The target is a WbuC-family cupin fold metalloprotein from Gammaproteobacteria.

Target sequence: MERYRTFGQNDWQTLQERAEASNRKRAHFNLHTSFDESIQKTLICLLYGTYIPPHYHRHKYQKELFVVLKGRVKVLFFDHVAKVTEVLYLGGEGQSCMVEISHNSIHTVVCLSELAHVMEIKEGPFLKDDCKEFLQWTISEQDQRAGDYVRWLEIASENQVYG

Starting minibinder sequence: MKKLTPKEKKVLAELWQIAIPFEKELEKYLSDQEVDWVLQKAEEKVARSKDPDAGKDAAIGMLKVAVAKAKAEYERSGGKKSRRR

Structure prediction before any mutation:
Amino acid sequence: MERYRTFGQNDWQTLQERAEASNRKRAHFNLHTSFDESIQKTLICLLYGTYIPPHYHRHKYQKELFVVLKGRVKVLFFDHVAKVTEVLYLGGEGQSCMVEISHNSIHTVVCLSELAHVMEIKEGPFLKDDCKEFLQWTISEQDQRAGDYVRWLEIASENQVYG
Amino acid sequence: MKKLTPKEKKVLAELWQIAIPFEKELEKYLSDQEVDWVLQKAEEKVARSKDPDAGKDAAIGMLKVAVAKAKAEYERSGGKKSRRR
Repeated sequence: MERYRTFGQNDWQTLQERAEASNRKRAHFNLHTSFDESIQKTLICLLYGTYIPPHYHRHKYQKELFVVLKGRVKVLFFDHVAKVTEVLYLGGEGQSCMVEISHNSIHTVVCLSELAHVMEIKEGPFLKDDCKEFLQWTISEQDQRAGDYVRWLEIASENQVYG
Repeated sequence: MKKLTPKEKKVLAELWQIAIPFEKELEKYLSDQEVDWVLQKAEEKVARSKDPDAGKDAAIGMLKVAVAKAKAEYERSGGKKSRRR
């Protein structure tokens, strides 16, 4: 790596174009050059309608810092039986700009604006056991219900369950 | 990051349209993190090439290999999505 790197408006536009072409309606740019780096940093463009299935990370070192650089997002937390236990709003006027999420916290993120720019920071290295963990009730991204589920997540309140 | 020329931007836009079916296929065999890694490497083939059109051809070739490799590993594992290492 040279003396420094920047990621500016043109870089975000390129990432947005990838997100717009993507079936997932999101795109990631990894600032780390390998999964062996001690600080894993990912820049993410989320488009309205993207569905990230609820998930958690099981190891104590797997906390993640989630920072909203542009746009508005909703973070939802769940118990083990799919009940929404807490909702947070980030990035809007008067709202927090970031959250740190501990291991074992079942969560997802929903994009509330037309798009959002976010950064995720995690401790590396990324190990074979570091993959997202899903629950038996998790609707997969490929499921026909995913679209309806993410629309529900957008309006869901604490203590609600889908269905 | 590198400032992209107008030609590079045009070629990347073309790549992303071509990549749509590859992304769908990769999702069958790879985790979310692995798909994102492959797509980022494809972008780098264009961005780092002196000739963006040649870079696009290289990126498409790499995507074809990634799908074939991911499918083979998936079938060898009995239908379980692969993970990095």

All structures and changes in binding described here are predicted by computation, not measured.

## Candidate 1: M1N

The binder's Met1 makes a backbone hydrogen bond with target Thr6 and rests against Phe7, Asp11 and Phe29. How does M1N affect predicted binding?

Result: Neutral; the starting design remains the current lead. Asn1 touches and hydrogen-bonds to Thr6 but gives up the other contacts, so methionine's hydrophobic packing seems dispensable.

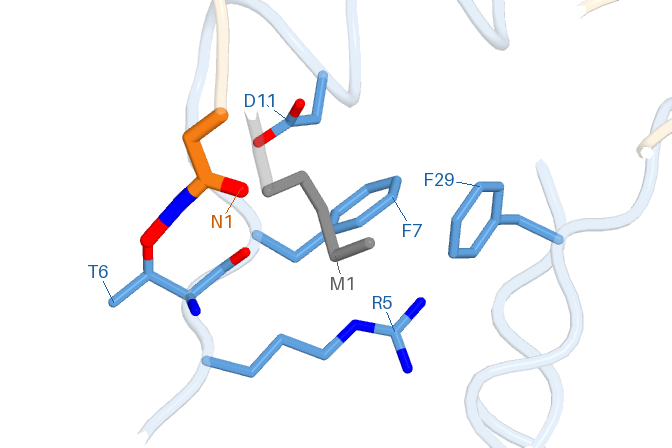
M1N beside target Thr6, Phe7, Asp11 and Phe29, with the old side chain gray, the new one orange and target residues blue. Each close-up shows one of several predicted models, with close polar atoms joined by dashes; the description keeps to bonds found in a majority of the models.

## Candidate 2: K9A and K24M

In the binder's first helix, Lys9 has no lasting target contact and Lys24 only grazes target Asn23. With K9A and K24M, is binding predicted to be less or more avid than the current lead's?

Result: About equally avid, so neither is kept. Ala9 stays clear of the target and Met24 still skims Asn23, while binder Trp37 gains contact with target Ser34. Both lysines appear peripheral.

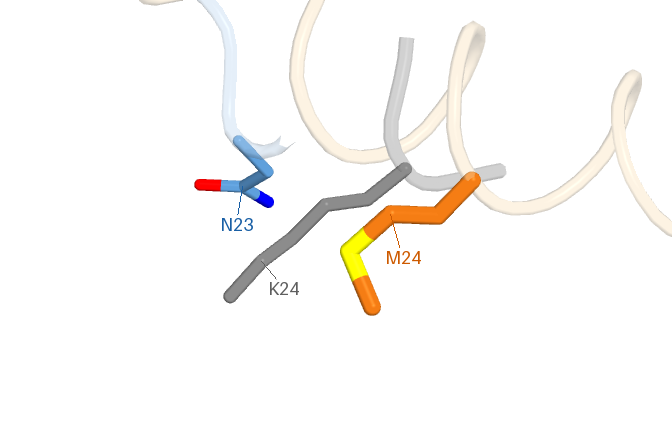
K24M beside target Asn23.

## Candidate 3: E27G and D32N

Binder Glu27, in the first helix, lies against target Arg24 and forms a salt bridge with it. Binder Asp32, in the second, bridges to target Arg24, Arg26 and Lys132, though it sits near the like-charged Glu141. Should E27G and D32N be carried forward?

Result: No; they are predicted to undermine binding. Gly27 loses contact, and Asn32 merely brushes its former partners. Removing two acids from this basic patch is a likely cause, and glycine may also loosen the helix, but the two mutations cannot be separated.

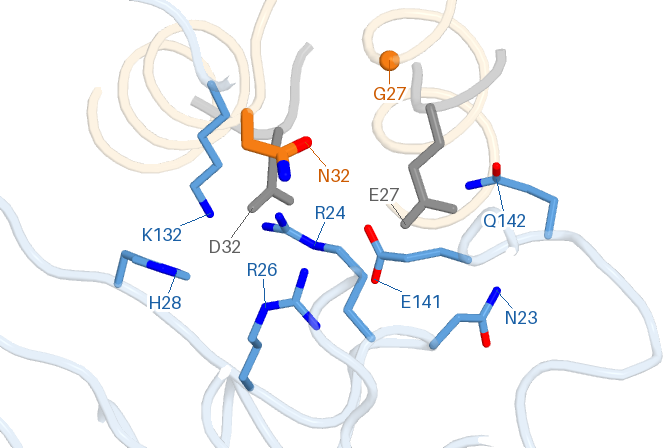
D32N and E27G near target Arg24, Arg26, Lys132 and Glu141.

## Candidate 4: K24L

Binder Lys24 sits at the fringe of target Asn23. Characterise the effect of K24L alone.

Result: Neutral; predicted binding holds and the lead stands. Leu24 is just as marginal a contact. Elsewhere, binder Trp37 reaches target Ser34 and binder Met1 leaves target Phe7. A hydrophobic side chain apparently finds little to bury here.

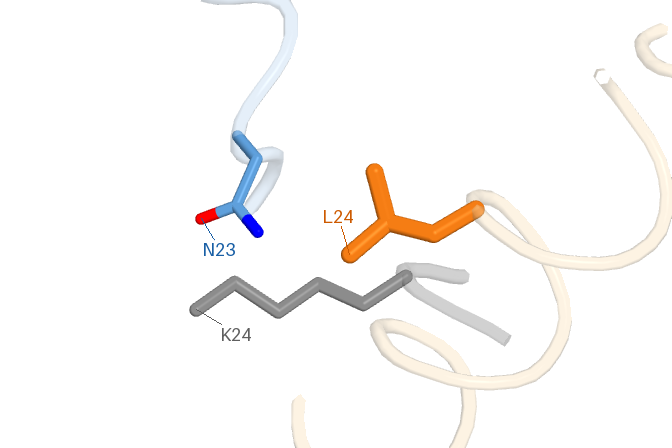
K24L beside target Asn23.

## Candidate 5: K9P and D36I

Binder Lys9 makes no regular contact. Binder Asp36, in the second helix, forms a salt bridge with target Arg24 and both touches and hydrogen-bonds to His28. Would K9P with D36I bind less or more avidly?

Result: Far less avidly, by prediction, and both are dropped. The binder cannot be placed reliably on the target. Isoleucine cannot make aspartate's polar bonds, and proline may disrupt the first helix; either could be responsible.

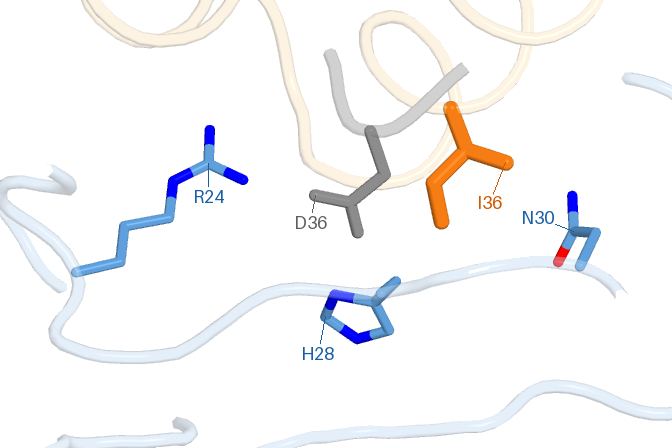
D36I near target Arg24, His28 and Asn30.

## Candidate 6: L4K

Leu4, in the binder's opening loop, leans on target Thr14. Should L4K go into the next round?

Result: Optional; modelled binding seems unaffected, and the lead keeps leucine. Lys4 also rests on Thr14, probably because its hydrocarbon stem can stand in for leucine.

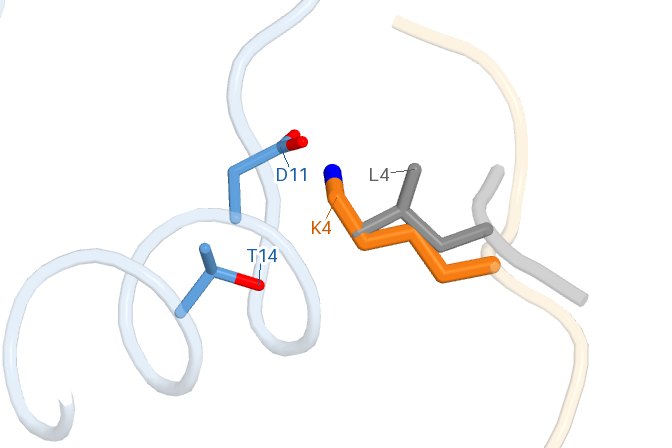
L4K near target Asp11 and Thr14.

## Candidate 7: E27Q

Binder Glu27 meets target Arg24 through both packing and charge. What is the effect of E27Q?

Result: Favourable; predicted binding improves, and this becomes the current lead. Gln27 stays against Arg24 and trades the salt bridge for hydrogen bonds to target Asn23 and Glu141. Binder Glu23 now lies against Arg24 too. A neutral amide plausibly suits this spot because it can donate a hydrogen bond to Glu141, which a glutamate would repel.

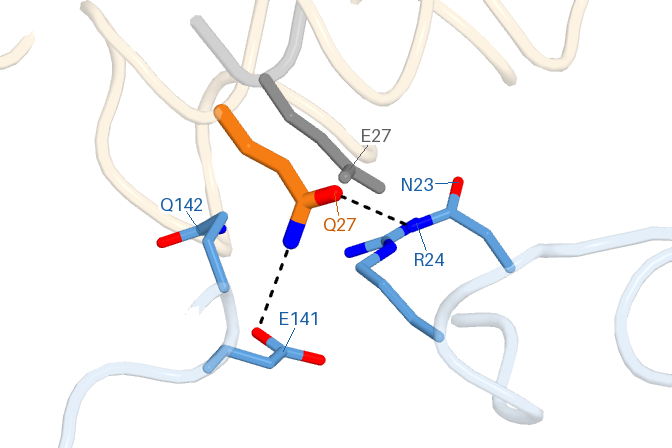
E27Q among target Asn23, Arg24, Glu141 and Gln142.

## Candidate 8: E23Q and R85N

Binder Glu23, in the first helix, hydrogen-bonds to target Ser22 and the Asn23 backbone, and forms a close-packed salt bridge with Arg24. The binder's terminal Arg85 grazes target Lys128. Do E23Q and R85N make binding less or more avid?

Result: Much less avid in the prediction, so the lead stands. No trustworthy bound arrangement emerges. Losing Glu23's charge is the likelier cause, given how little Arg85 touches, though neither mutation is tested alone.

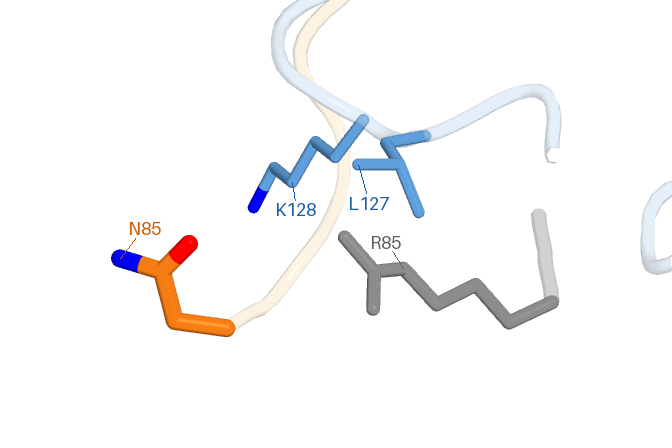
R85N near target Leu127 and Lys128, with the variant laid onto the earlier design's pose.

## Candidate 9: K24H and V35I

In the current lead, Lys24 rests against target Asn23, while Val35, in the second helix, only just reaches target Arg24. Should K24H and V35I be adopted?

Result: Yes; they are predicted to boost binding, and both join the lead. His24 lightly touches target Asn23 and Gln142, and Ile35 settles against Arg24. The backbone of binder Ile20 gains a hydrogen bond to Asn23, and binder Asp36 adds bonds to target Arg18 and the His28 backbone. Hydrogen bonds from binder Gln27 to Asn23 and binder Gln40 to target Asn30 lapse. Isoleucine's extra carbon may fill a gap beside Arg24, but the credit belongs to the pair.

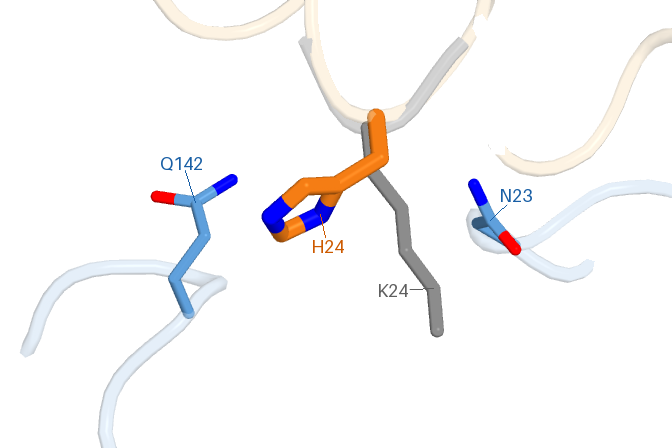
K24H near target Asn23 and Gln142.

## Candidate 10: R84F

Arg84, in the binder's tail, lies against target Phe35. Characterise the effect of R84F.

Result: Neutral in the model, and it is not retained. Phe84 meets target Phe126 instead. Exchanging one aromatic neighbour for another seems to bring no net gain.

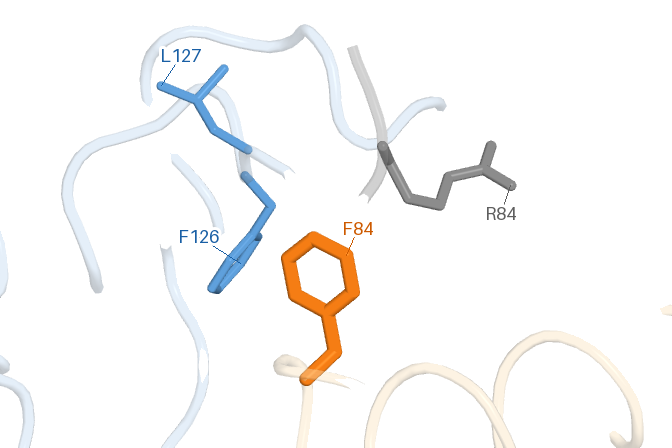
R84F near target Phe126 and Leu127, with the old binder laid onto the new pose.

## Candidate 11: Y29I and R84F

Binder Tyr29, at the end of the first helix, brushes target Lys128, and binder Arg84 contacts target Phe35. Is the variant with Y29I and R84F a less or more avid binder?

Result: It is predicted to be about as avid, leaving the lead unchanged. Ile29 makes no lasting contact, and Phe84 now finds target Phe134. The change of partner suggests a mobile tail with no fixed pocket.

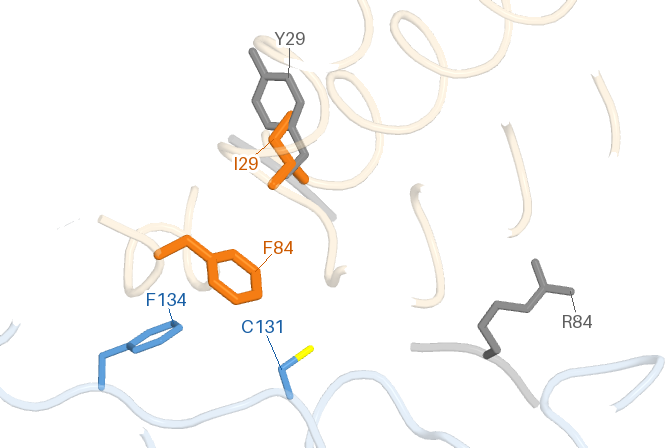
R84F and Y29I, with target Cys131 and Phe134 drawn and the old binder laid onto the new pose.

## Candidate 12: E34Q

Binder Glu34, in the second helix, sits against target Phe126 and forms a salt bridge with Lys128. Should E34Q go forward?

Result: No; it is expected to weaken binding. Gln34 holds neither contact. Since glutamine is nearly the same size, the negative charge is probably what secures this side chain. The swap that helps at binder position 27 does not transfer here.

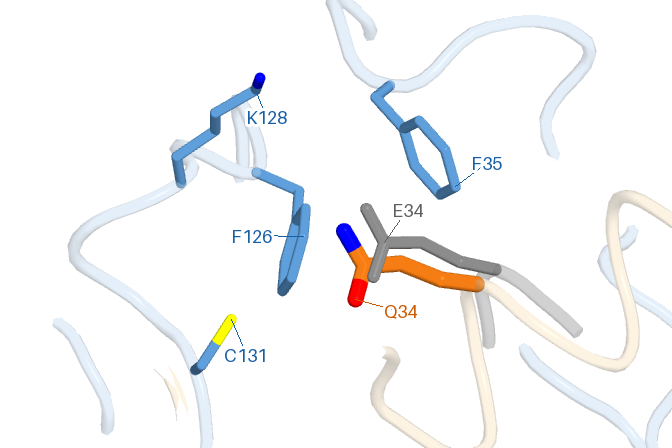
E34Q near target Phe35, Phe126, Lys128 and Cys131.

## Candidate 13: K9R and R84F

Binder Lys9 has no persistent partner, and binder Arg84 rests on target Phe35. How do K9R and R84F together affect binding?

Result: Predicted binding is essentially unaltered, and neither is kept. Arg9 forms a salt bridge with target Glu17, while Phe84 only skims Phe35. The new bridge may be too exposed to water to count for much.

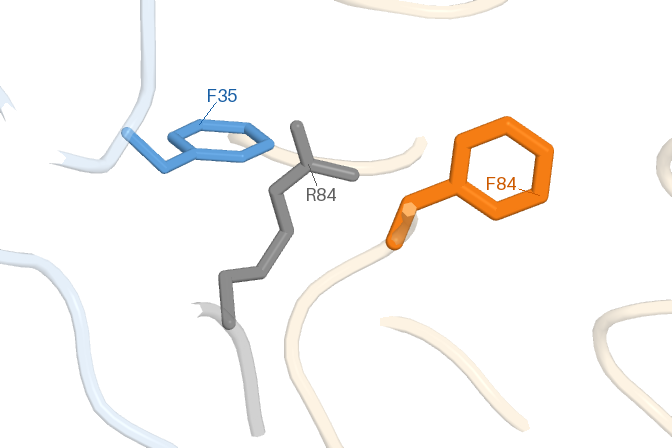
R84F beside target Phe35, with the old binder laid onto the new pose.

## Candidate 14: D36E and R85E

Binder Asp36 now forms salt bridges with target Arg18 and Arg24 and nestles against His28, hydrogen-bonding to its side chain and backbone. Binder Arg85 has no regular partner. With D36E and R85E, is binding less or more avid?

Result: Far less avid, as modelled, so both are discarded. Glu36 loses that whole network and only grazes target Arg26; Glu85 stays unengaged. Binder Ile20 and Glu23 also lose contacts with target Ser22 and Asn23, despite gains at binder Met1 and Gln27. Glutamate is probably too long for the site, although the tail's charge reversal may contribute.

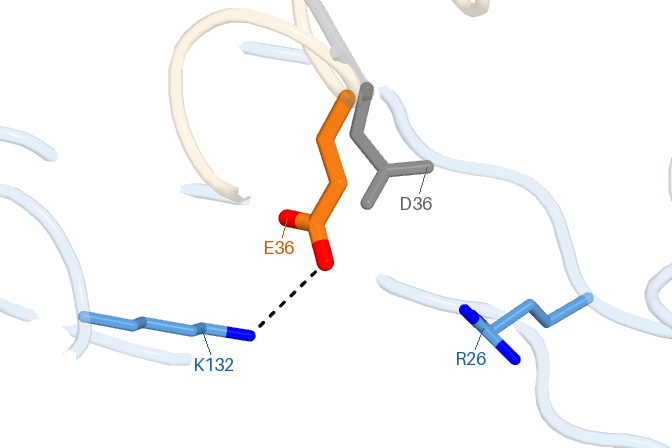
D36E near target Arg26 and Lys132, with the old binder laid onto the new pose.

## Candidate 15: Q40L

Binder Gln40, in the second helix, lies against target Phe29 and hydrogen-bonds to the Asn30 backbone. Does Q40L belong in the next round?

Result: No; it is predicted to undermine binding severely. Leu40 still touches Phe29 but cannot make the hydrogen bond. Binder Asp36 loses its bond to the His28 backbone and binder Leu39 leaves target Arg18, while binder Trp16 and Glu43 gain packing. The exposed backbone of this target strand seems to need a polar partner.

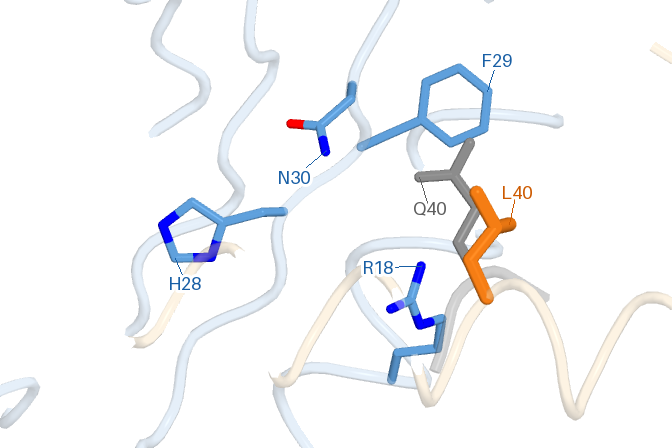
Q40L among target Arg18, His28, Phe29 and Asn30.

## Candidate 16: Q27R and E43K

Binder Gln27 rests on target Arg24 and hydrogen-bonds to Glu141. Binder Glu43, in the second helix, forms a salt bridge with target Arg18. Characterise the effect of Q27R with E43K.

Result: Strongly unfavourable; predicted binding falls sharply and the lead stands. The model finds no dependable placement for the binder. Each mutation puts a positive charge by a target arginine, so repulsion is plausible at either site.

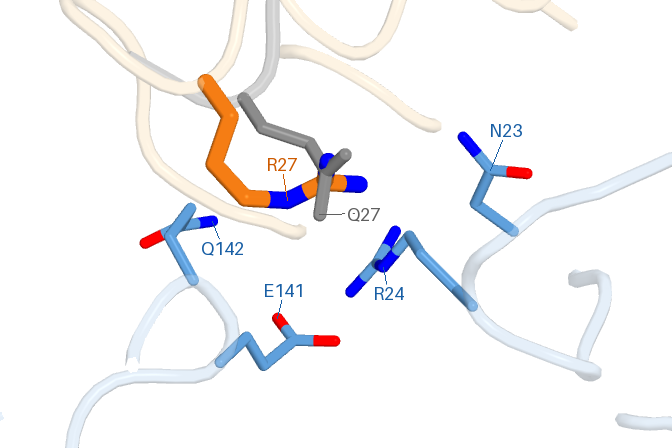
Q27R among target Asn23, Arg24, Glu141 and Gln142.

## Candidate 17: K9R and A47R

Neither Lys9, in the binder's first helix, nor Ala47, in its second, keeps contact with the target. Do K9R and A47R make binding less or more avid?

Result: More avid, by prediction, and both enter the lead. Arg9 again bridges to target Glu17, and Arg47 lightly touches target Asp11 and Thr14. Binder Met1 gains a backbone hydrogen bond to Asp11, and binder Trp37 meets target Ser34. Positive charge may complement this acidic helix. K9R brings no gain alongside R84F, which hints at a role for Arg47 or the combination, but Arg47's faint contacts do not settle it.

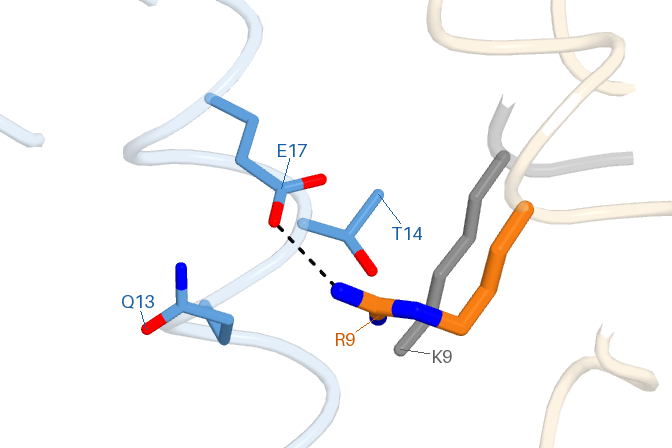
K9R near target Gln13, Thr14 and Glu17.

## What the target wants

The best design is candidate 17, which carries K9R, K24H, E27Q, V35I and A47R and is predicted to bind far better than the start.

Final sequence: MKKLTPKERKVLAELWQIAIPFEHELQKYLSDQEIDWVLQKAEEKVRRSKDPDAGKDAAIGMLKVAVAKAKAEYERSGGKKSRRR

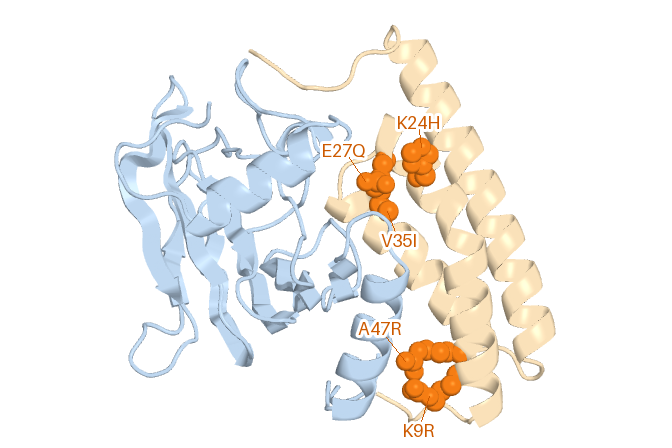
The final complex, with the target pale blue, the binder pale orange and side chains that differ from the start as orange spheres.

The predictions favour acids at binder positions 23, 32, 34, 36 and 43, facing target Arg18, Arg24, Arg26, Lys128 and Lys132. Only Glu34 is tested alone; the others rest on paired mutations and their contacts. Position 36 appears to need aspartate's short reach, and position 40 a side chain such as glutamine that can hydrogen-bond to the target's Asn30 backbone. At position 27, between target Arg24 and Glu141, neutral glutamine is preferred, although only its packing persists in the final model.

Binder Ile35 against target Arg24, and arginines at 9 and 47 near target Glu17 and Asp11, are favoured as parts of pairs. Binder Trp16, Gln33, Trp37 and Leu39 supply packing but are untested, while positions 1, 4, 24, 29 and 84 tolerate the changes tried.

The predictions argue against stripping or reversing the binder's acidic charges opposite the basic patch, putting hydrophobic residues at 36 or 40, and, less certainly, placing proline or glycine in the first helix.